Shaping a minibinder for a SpoIIAA-like protein

The target is a SpoIIAA-like protein from Gammaproteobacteria: MLSIKKNGKNRLDIDFSGDLNGTEMEKALDDFVARSQDIEEGRMLYRIRDFHLPSFGAMMIKLSRIPELLRTMGHYDRVALLTDTDWLQTAAELEGKLFPGLDIKAFDLDEEDEAEAWLVQGVAQPA

The starting design is a 65-residue minibinder: DDEEKLLEEKEKIALKMFLIVAKQNPDFARGGLKFLSKYKGKRERKIALTLLAINLFFNIFFPPN

A model of the two together, with the target as the first chain:
């Protein structure tokens, strides 16, 4: 199951657990792109439970959408990834270094307060 | 030269990512090496490895079953 929720003007929260079929995945990608269009200097909290890599063949299906997804990530400055999977934390933080202007920081699932504090740094507050 | 240095830096990051994921998933290791073997030039393989790492990012965010 994947849930995408806007949590304020420039904040997107994603919660992933369980499995998605190909149709559900395409709908989720479309929803992510659509909800990102009015976000600037965005912040994303992304929670993953029970992560399993898909087959290599399934992973390659998304190659044609990479340009659209890269443009969409340009709306965000920071991503906090919450997961208890250590190798995924390491991989995700390395991935952030491939994208200029984007910082990715990983947290354990029980570190939501730390992740929230890191995400809101530099956000302008209403007077 | 500056473009070549930037490609080398991205390749280093992409290689680290490939090794981390390949250690966790033998199917990814086999498929990734087969994908890279299609590219015969050194520069072409560096670009292909970087593309594979970018694709992996979006499969972390939106994994199909």
């Amino acid at each position: 199951m994947l849930s995408i929720k806007k949590n304020g003007k420039n904040r997107l929260d994603i919660d992933f657990s369980g499995d998605l079929n190909g149709t559900e995945m395409e709908k989720a990608l479309d929803d992510f792109v659509a909800r990102s269009q009015d976000i600037e200097e965005g912040r994303m909290l992304y929670r993953i439970r029970d992560f399993h890599l898909p087959s290599f063949g399934a992973m390659m299906i998304k190659l044609s959408r990479i340009p659209e997804l890269l443009r969409t990530m340009g709306h965000y400055d920071r991503v906090a990834l919450l997961t208890d999977t250590d190798w995924l934390q390491t991989a995700a933080e390395l991935e952030g270094k491939l994208f200029p202007g984007l910082d990715i920081k990983a947290f354990d699932l029980d570190e939501e307060d730390e992740a929230e504090a890191w995400l809101v740094q530099g956000v302008a507050q209403p007077a | 030269d500056d473009e070549e240095k930037l490609l080398e830096e991205k390749e280093k990051i992409a290689l680290k990512m490939f090794l981390i994921v390949a250690k966790q998933n033998p199917d990814f290791a086999r498929g990734g090496l087969k994908f890279l073997s299609k590219y015969k030039g050194k520069r072409e393989r560096k670009i292909a490895l970087t593309l594979l790492a970018i694709n992996l990012f979006f499969n972390i965010f939106f994994p199909p079953n």

The site is mostly helical and rich in leucine, methionine and aromatic side chains. The binder's first helix lies against target Trp87, Leu94 and Leu98, and its second covers target Phe56. Its third helix and tail meet a broad hydrophobic surface, with hydrogen bonds to target residues including Tyr46 and Lys62.

All structures and binding outcomes here are computed predictions, not measurements. Each design makes one substitution in the parent, meaning the best binder so far, and replaces it only by ranking higher.

The Gly32Tyr substitution, in the second helix, is predicted to be neutral for affinity. Glycine only grazes target Phe56, whereas tyrosine rests against it. Binder Phe28 also gains contacts, but binder Asp27 and Asn59 lose hydrogen bonds to the target backbone, so the changes may cancel.

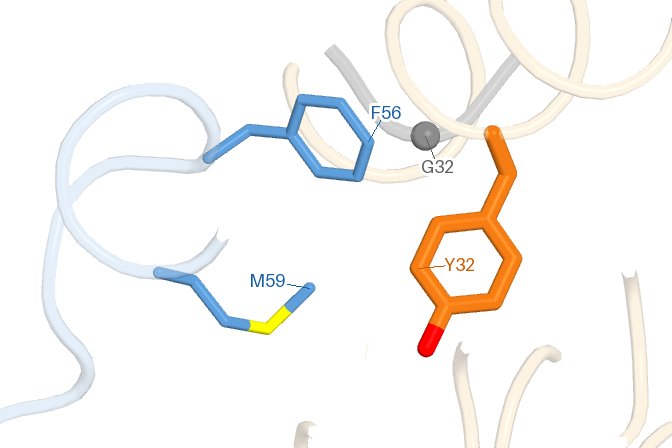
Gly32Tyr near target Phe56 and Met59, with the old side chain in gray, the new one in orange and target residues in blue. In every panel, a dashed line is a polar contact in that particular model; the text counts only contacts that most of the models share.

The Phe61Leu variant is compared with the parent, and its predicted binding is equivalent. At the end of the third helix, phenylalanine touches target Met44, Tyr46 and Val79. Leucine reaches only Tyr46 but keeps the backbone hydrogen bond to it, which suggests the ring is dispensable. The parent stays as it is.

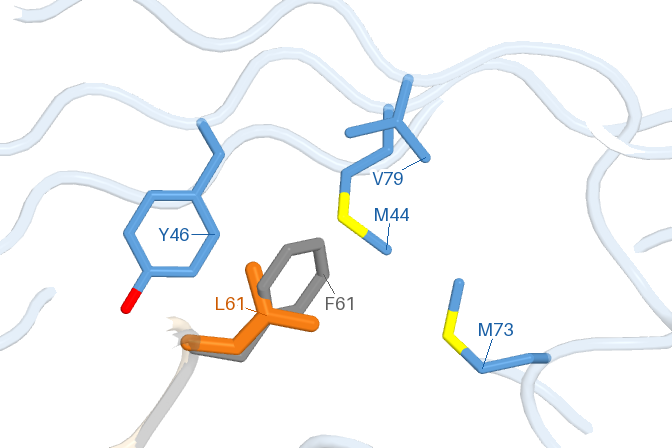
Phe61Leu with target Met44, Tyr46, Met73 and Val79.

As I read the prediction, Pro64Ser is a gain for binding. This tail proline sits against target Pro54 and Ala58. Serine instead meets target Leu20 and Met25 and hydrogen-bonds to Lys62, while binder Asn65 gives up some packing. Removing proline's backbone constraint may let the tail settle more comfortably. This design becomes the parent.

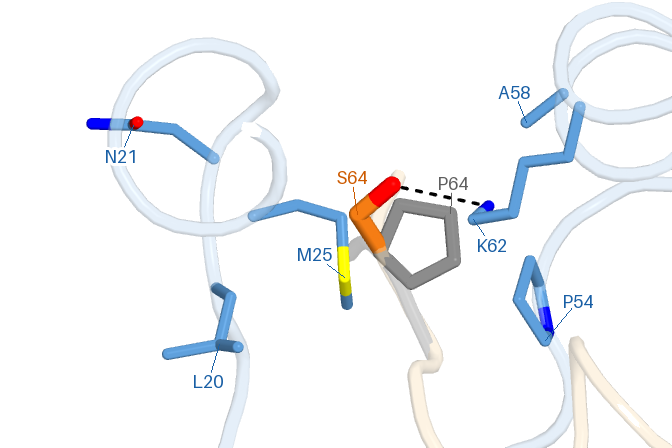
Pro64Ser with target Leu20, Met25, Pro54, Ala58 and Lys62.

Benchmarked against the parent, Gly31Glu ranks about equally for predicted binding. Glutamate gives this second-helix position real contact with target Phe56, which glycine hardly reaches. However, binder Asp27 loses its hydrogen bond to that residue's backbone, possibly offsetting the extra packing.

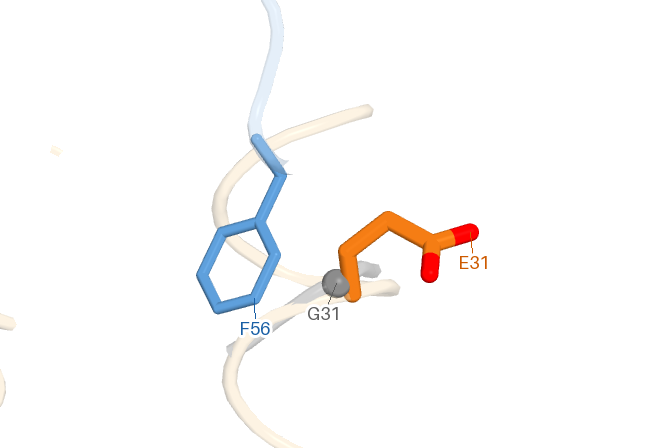
Gly31Glu beside target Phe56.

The Gly31Val substitution is predicted to reduce affinity. Valine also leans on target Phe56 and also costs binder Asp27 its hydrogen bond, so that loss alone cannot explain the difference from glutamate. Binder contacts from Val21 to target Trp87 and from Phe28 to target Leu53 disappear too. Perhaps a side chain that branches so near the backbone fits this stretch of helix poorly.

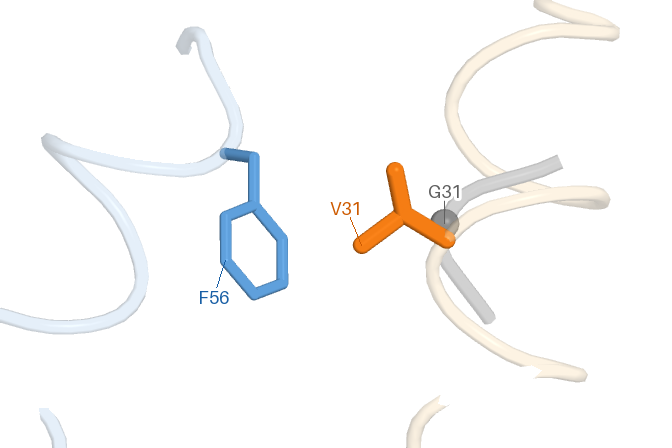
Gly31Val beside target Phe56.

The Ile54Met variant is set against the parent, and its modelled binding is much the same. In the third helix, isoleucine touches target Ile66 and Leu70. The longer, flexible methionine keeps Leu70 and trades Ile66 for target Leu98 and Phe99, apparently an even exchange of hydrophobic partners. Binder Asn65 also loses a backbone hydrogen bond to target Leu20.

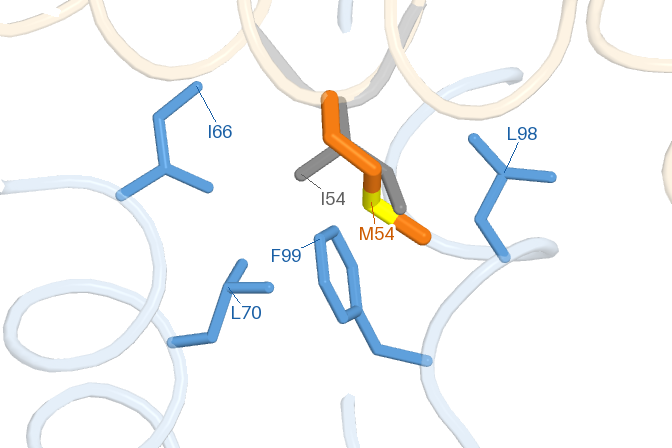
Ile54Met with target Ile66, Leu70, Leu98 and Phe99.

The way I see it, Asn25Tyr is a non-event for predicted binding. From the loop after the first helix, asparagine contacts target Leu53. Tyrosine keeps that contact and adds target Phe51 and Trp87. Aromatic neighbors would seem to suit it, and the contacts do not explain why it brings no benefit.

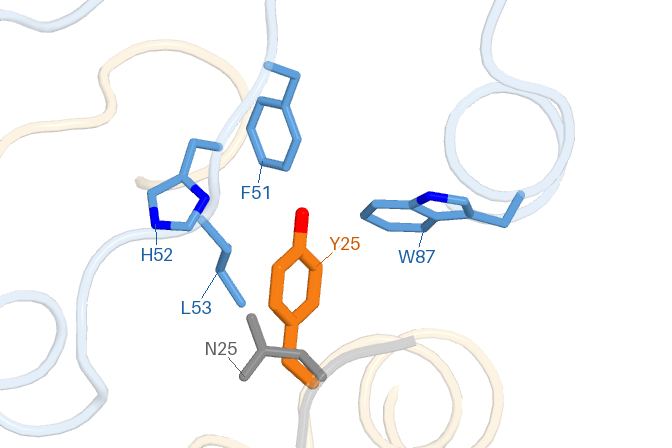
Asn25Tyr with target Phe51, His52, Leu53 and Trp87.

Against the parent, Asp27Tyr ranks lower for predicted binding. Aspartate, early in the second helix, hydrogen-bonds to the backbone of target Phe56. The tyrosine cannot be placed reliably, so its contacts are unknown. Other designs lose the same bond without penalty, which leaves the cause open.

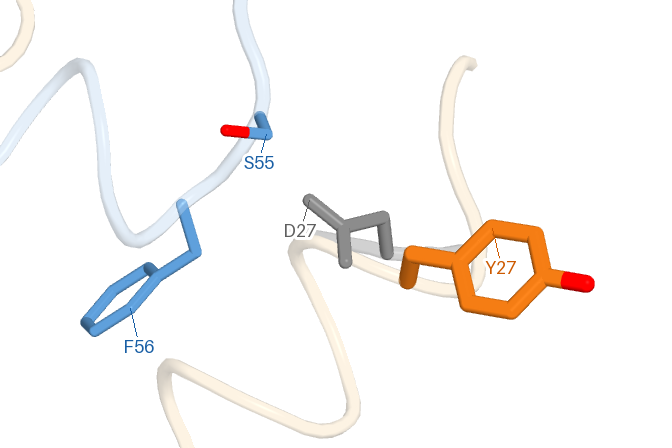
Asp27Tyr near target Ser55 and Phe56.

The Met17Ile substitution is predicted to enhance affinity. In the first helix, methionine lies against target Leu94 and Glu95. Isoleucine holds both and adds target Leu98. A compact, less flexible hydrophobic side chain may nest better against this leucine-rich helix face. The new parent carries Ile17 along with Ser64.

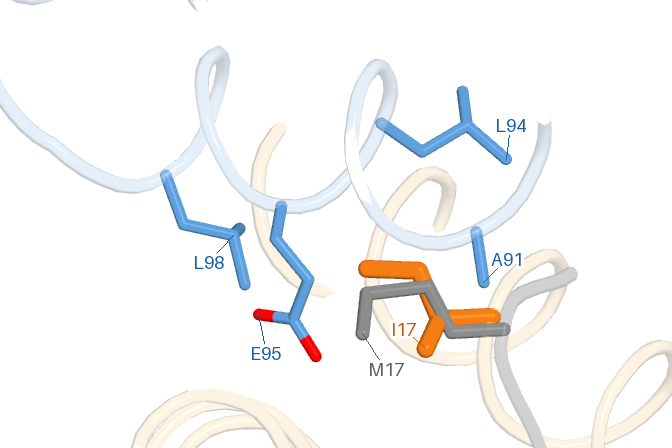
Met17Ile with target Ala91, Leu94, Glu95 and Leu98.

The Phe61Trp variant is compared with this parent, and its predicted binding is worse. Tryptophan preserves the backbone hydrogen bond to target Tyr46 and the packing with Tyr46 and Val79, and extends to target Leu81. The wider reach does not help, possibly because the double ring is too bulky for the space.

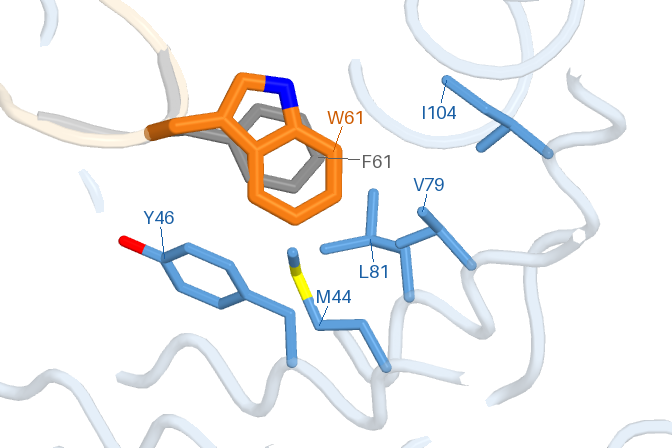
Phe61Trp with target Met44, Tyr46, Val79, Leu81 and Ile104.

I read Val21Asn as a loss for predicted binding. Valine, in the first helix, presses against target Trp87, while asparagine only brushes target Leu53, Trp87 and Ala91. A polar amide is probably a poor replacement here, giving up hydrophobic contact without gaining a hydrogen bond to the target.

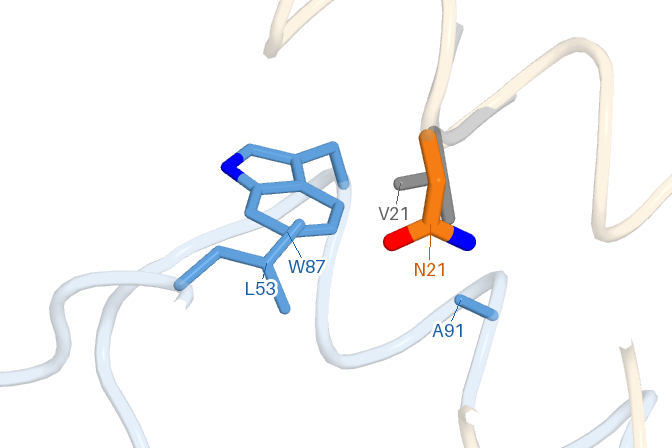
Val21Asn with target Leu53, Trp87 and Ala91.

Benchmarked against the parent, Asn55Phe ranks about level for modelled binding. This third-helix asparagine hydrogen-bonds to the backbone of target Met59 and touches target Leu63 and Ile66. Phenylalanine drops the bond, keeps both contacts and adds target Met60. Extra hydrophobic packing may compensate for the missing polar interaction.

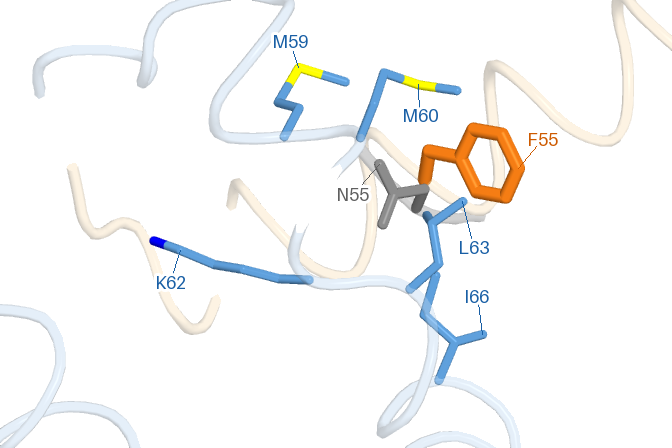
Asn55Phe with target Met59, Met60, Leu63 and Ile66.

The Gly31Glu substitution, now made in the parent carrying Ile17, is again predicted to be neutral. Glutamate once more turns a glancing contact with target Phe56 into a fuller one. This time binder Asp27 keeps its hydrogen bond, while binder Val21 and Leu56 lose touch with target Trp87 and Leu53, respectively. More contact with Phe56 seems to offer little.

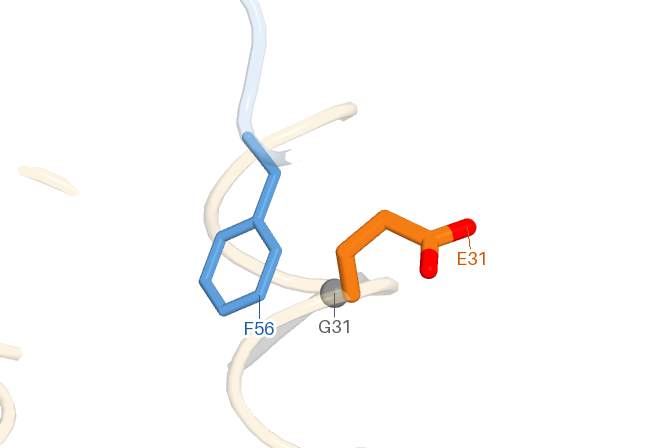
Gly31Glu next to target Phe56.

The Leu56Lys variant is weighed against the parent, and its predicted binding is far worse. Leucine, in the third helix, sits against target Leu53 and Met59. Lysine touches both and adds target Trp87, while binder Val21 and Phe28 lose contacts nearby. The likely problem is charge: lysine's amino group is costly to pull out of water and place among nonpolar side chains.

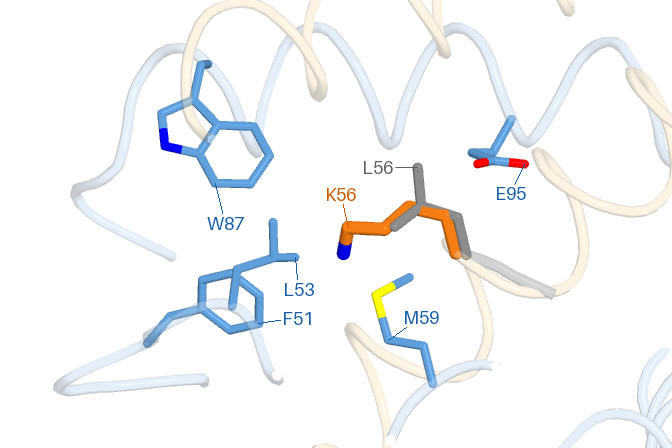
Leu56Lys with target Phe51, Leu53, Met59, Trp87 and Glu95.

The way I see it, Phe61Leu in the current parent is a gain for predicted binding. Leucine keeps the packing and backbone hydrogen bond with target Tyr46 and lets go of target Val79, while binder Phe57 loses a backbone hydrogen bond to target Glu95. These contacts do not explain the gain. The same substitution is neutral in the starting design, so its value may depend on binder Ser64, Ile17 or both. Leu61 joins them in the parent.

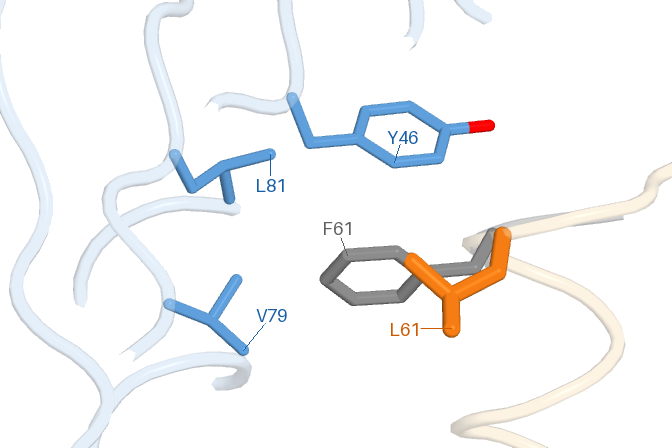
Phe61Leu with target Tyr46, Val79 and Leu81.

Against that parent, Leu56Val ranks about equally for predicted binding. Leucine's packing with target Leu53 and Met59 gives way to faint contact with target Met59 and Glu95. Binder Phe58 shifts partners, and binder Phe57 regains its bond to Glu95. Alongside the lysine result, this suggests that staying nonpolar matters more here than filling the space.

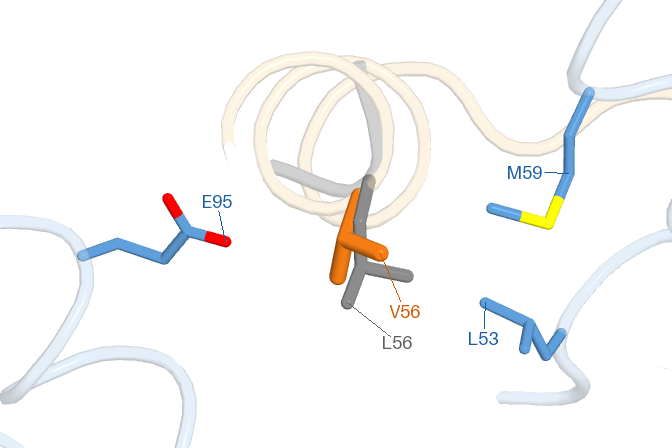
Leu56Val with target Leu53, Met59 and Glu95.

The Asn25Ser substitution leaves expected affinity about the same. The shorter serine scarcely reaches target Leu53, which asparagine rests on, and binder Phe57 again recovers its bond to target Glu95. With tyrosine and serine both neutral, this loop position appears fairly indifferent to size.

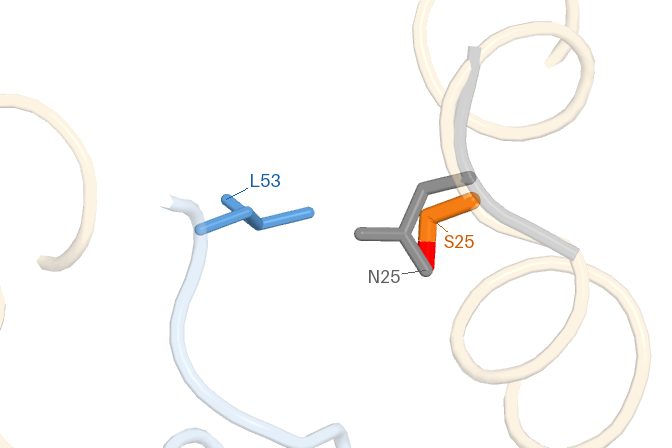
Asn25Ser beside target Leu53.

The Pro63Phe variant is compared with the parent, and its computed binding is far worse. In the tail, proline nestles against target Phe16, Phe51 and Pro54, whereas phenylalanine moves to target Leu2, Ala28 and Leu29. Binder Ser64 loses target Leu20 and Met25, and binder Asn59 loses its hydrogen bond to target Lys62. Proline's small, rigid ring probably holds the tail in a shape its neighbors rely on.

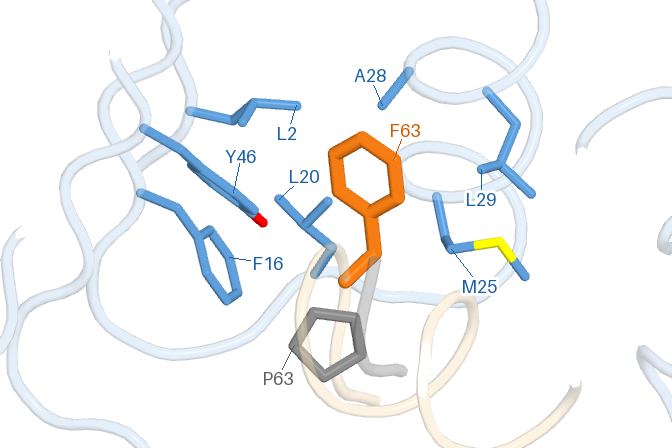
Pro63Phe with target Leu2, Phe16, Leu20, Met25, Ala28 and Leu29.

The best design overall combines Met17Ile, Phe61Leu and Pro64Ser: DDEEKLLEEKEKIALKIFLIVAKQNPDFARGGLKFLSKYKGKRERKIALTLLAINLFFNILFPSN

It ranks far above the start for predicted binding, and its interface is modelled with confidence.

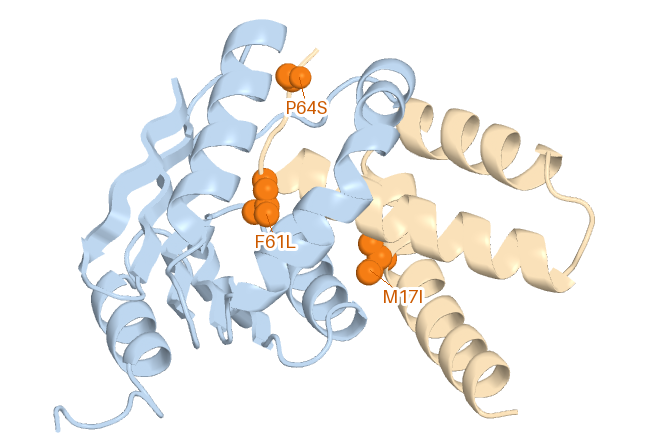
The final complex, with the target in pale blue, the binder in pale orange and the side chains that differ from the start as orange spheres.

So what does this target want? The predictions favor a largely hydrophobic interface built around the binder's third helix and tail. Binder Phe57 and Phe58 meet target Met73 and Phe99, binder Phe62 meets target Leu29 and Phe32, and hydrogen bonds reach target Tyr46, Lys62 and the Met59 backbone. Those phenylalanines are never varied, so their importance is inferred from contacts alone.

Among the binder positions tested, the predictions favor isoleucine at 17 against target Leu94, valine at 21 against target Trp87, aspartate over tyrosine at 27, and a nonpolar side chain at 56. Toward the tail, they favor proline at 63, serine at 64 and, alongside Ile17 and Ser64, leucine at 61. Binder positions 25, 32, 54 and 55 tolerate the alternatives tried without benefiting.

They disfavor lysine at 56 and phenylalanine at 63 most strongly, followed by asparagine at 21, tyrosine at 27, valine at 31 and tryptophan at 61. No substitution that enlarges a side chain improves predicted binding in this series, so shape and chemical fit look like better guides than extra contact.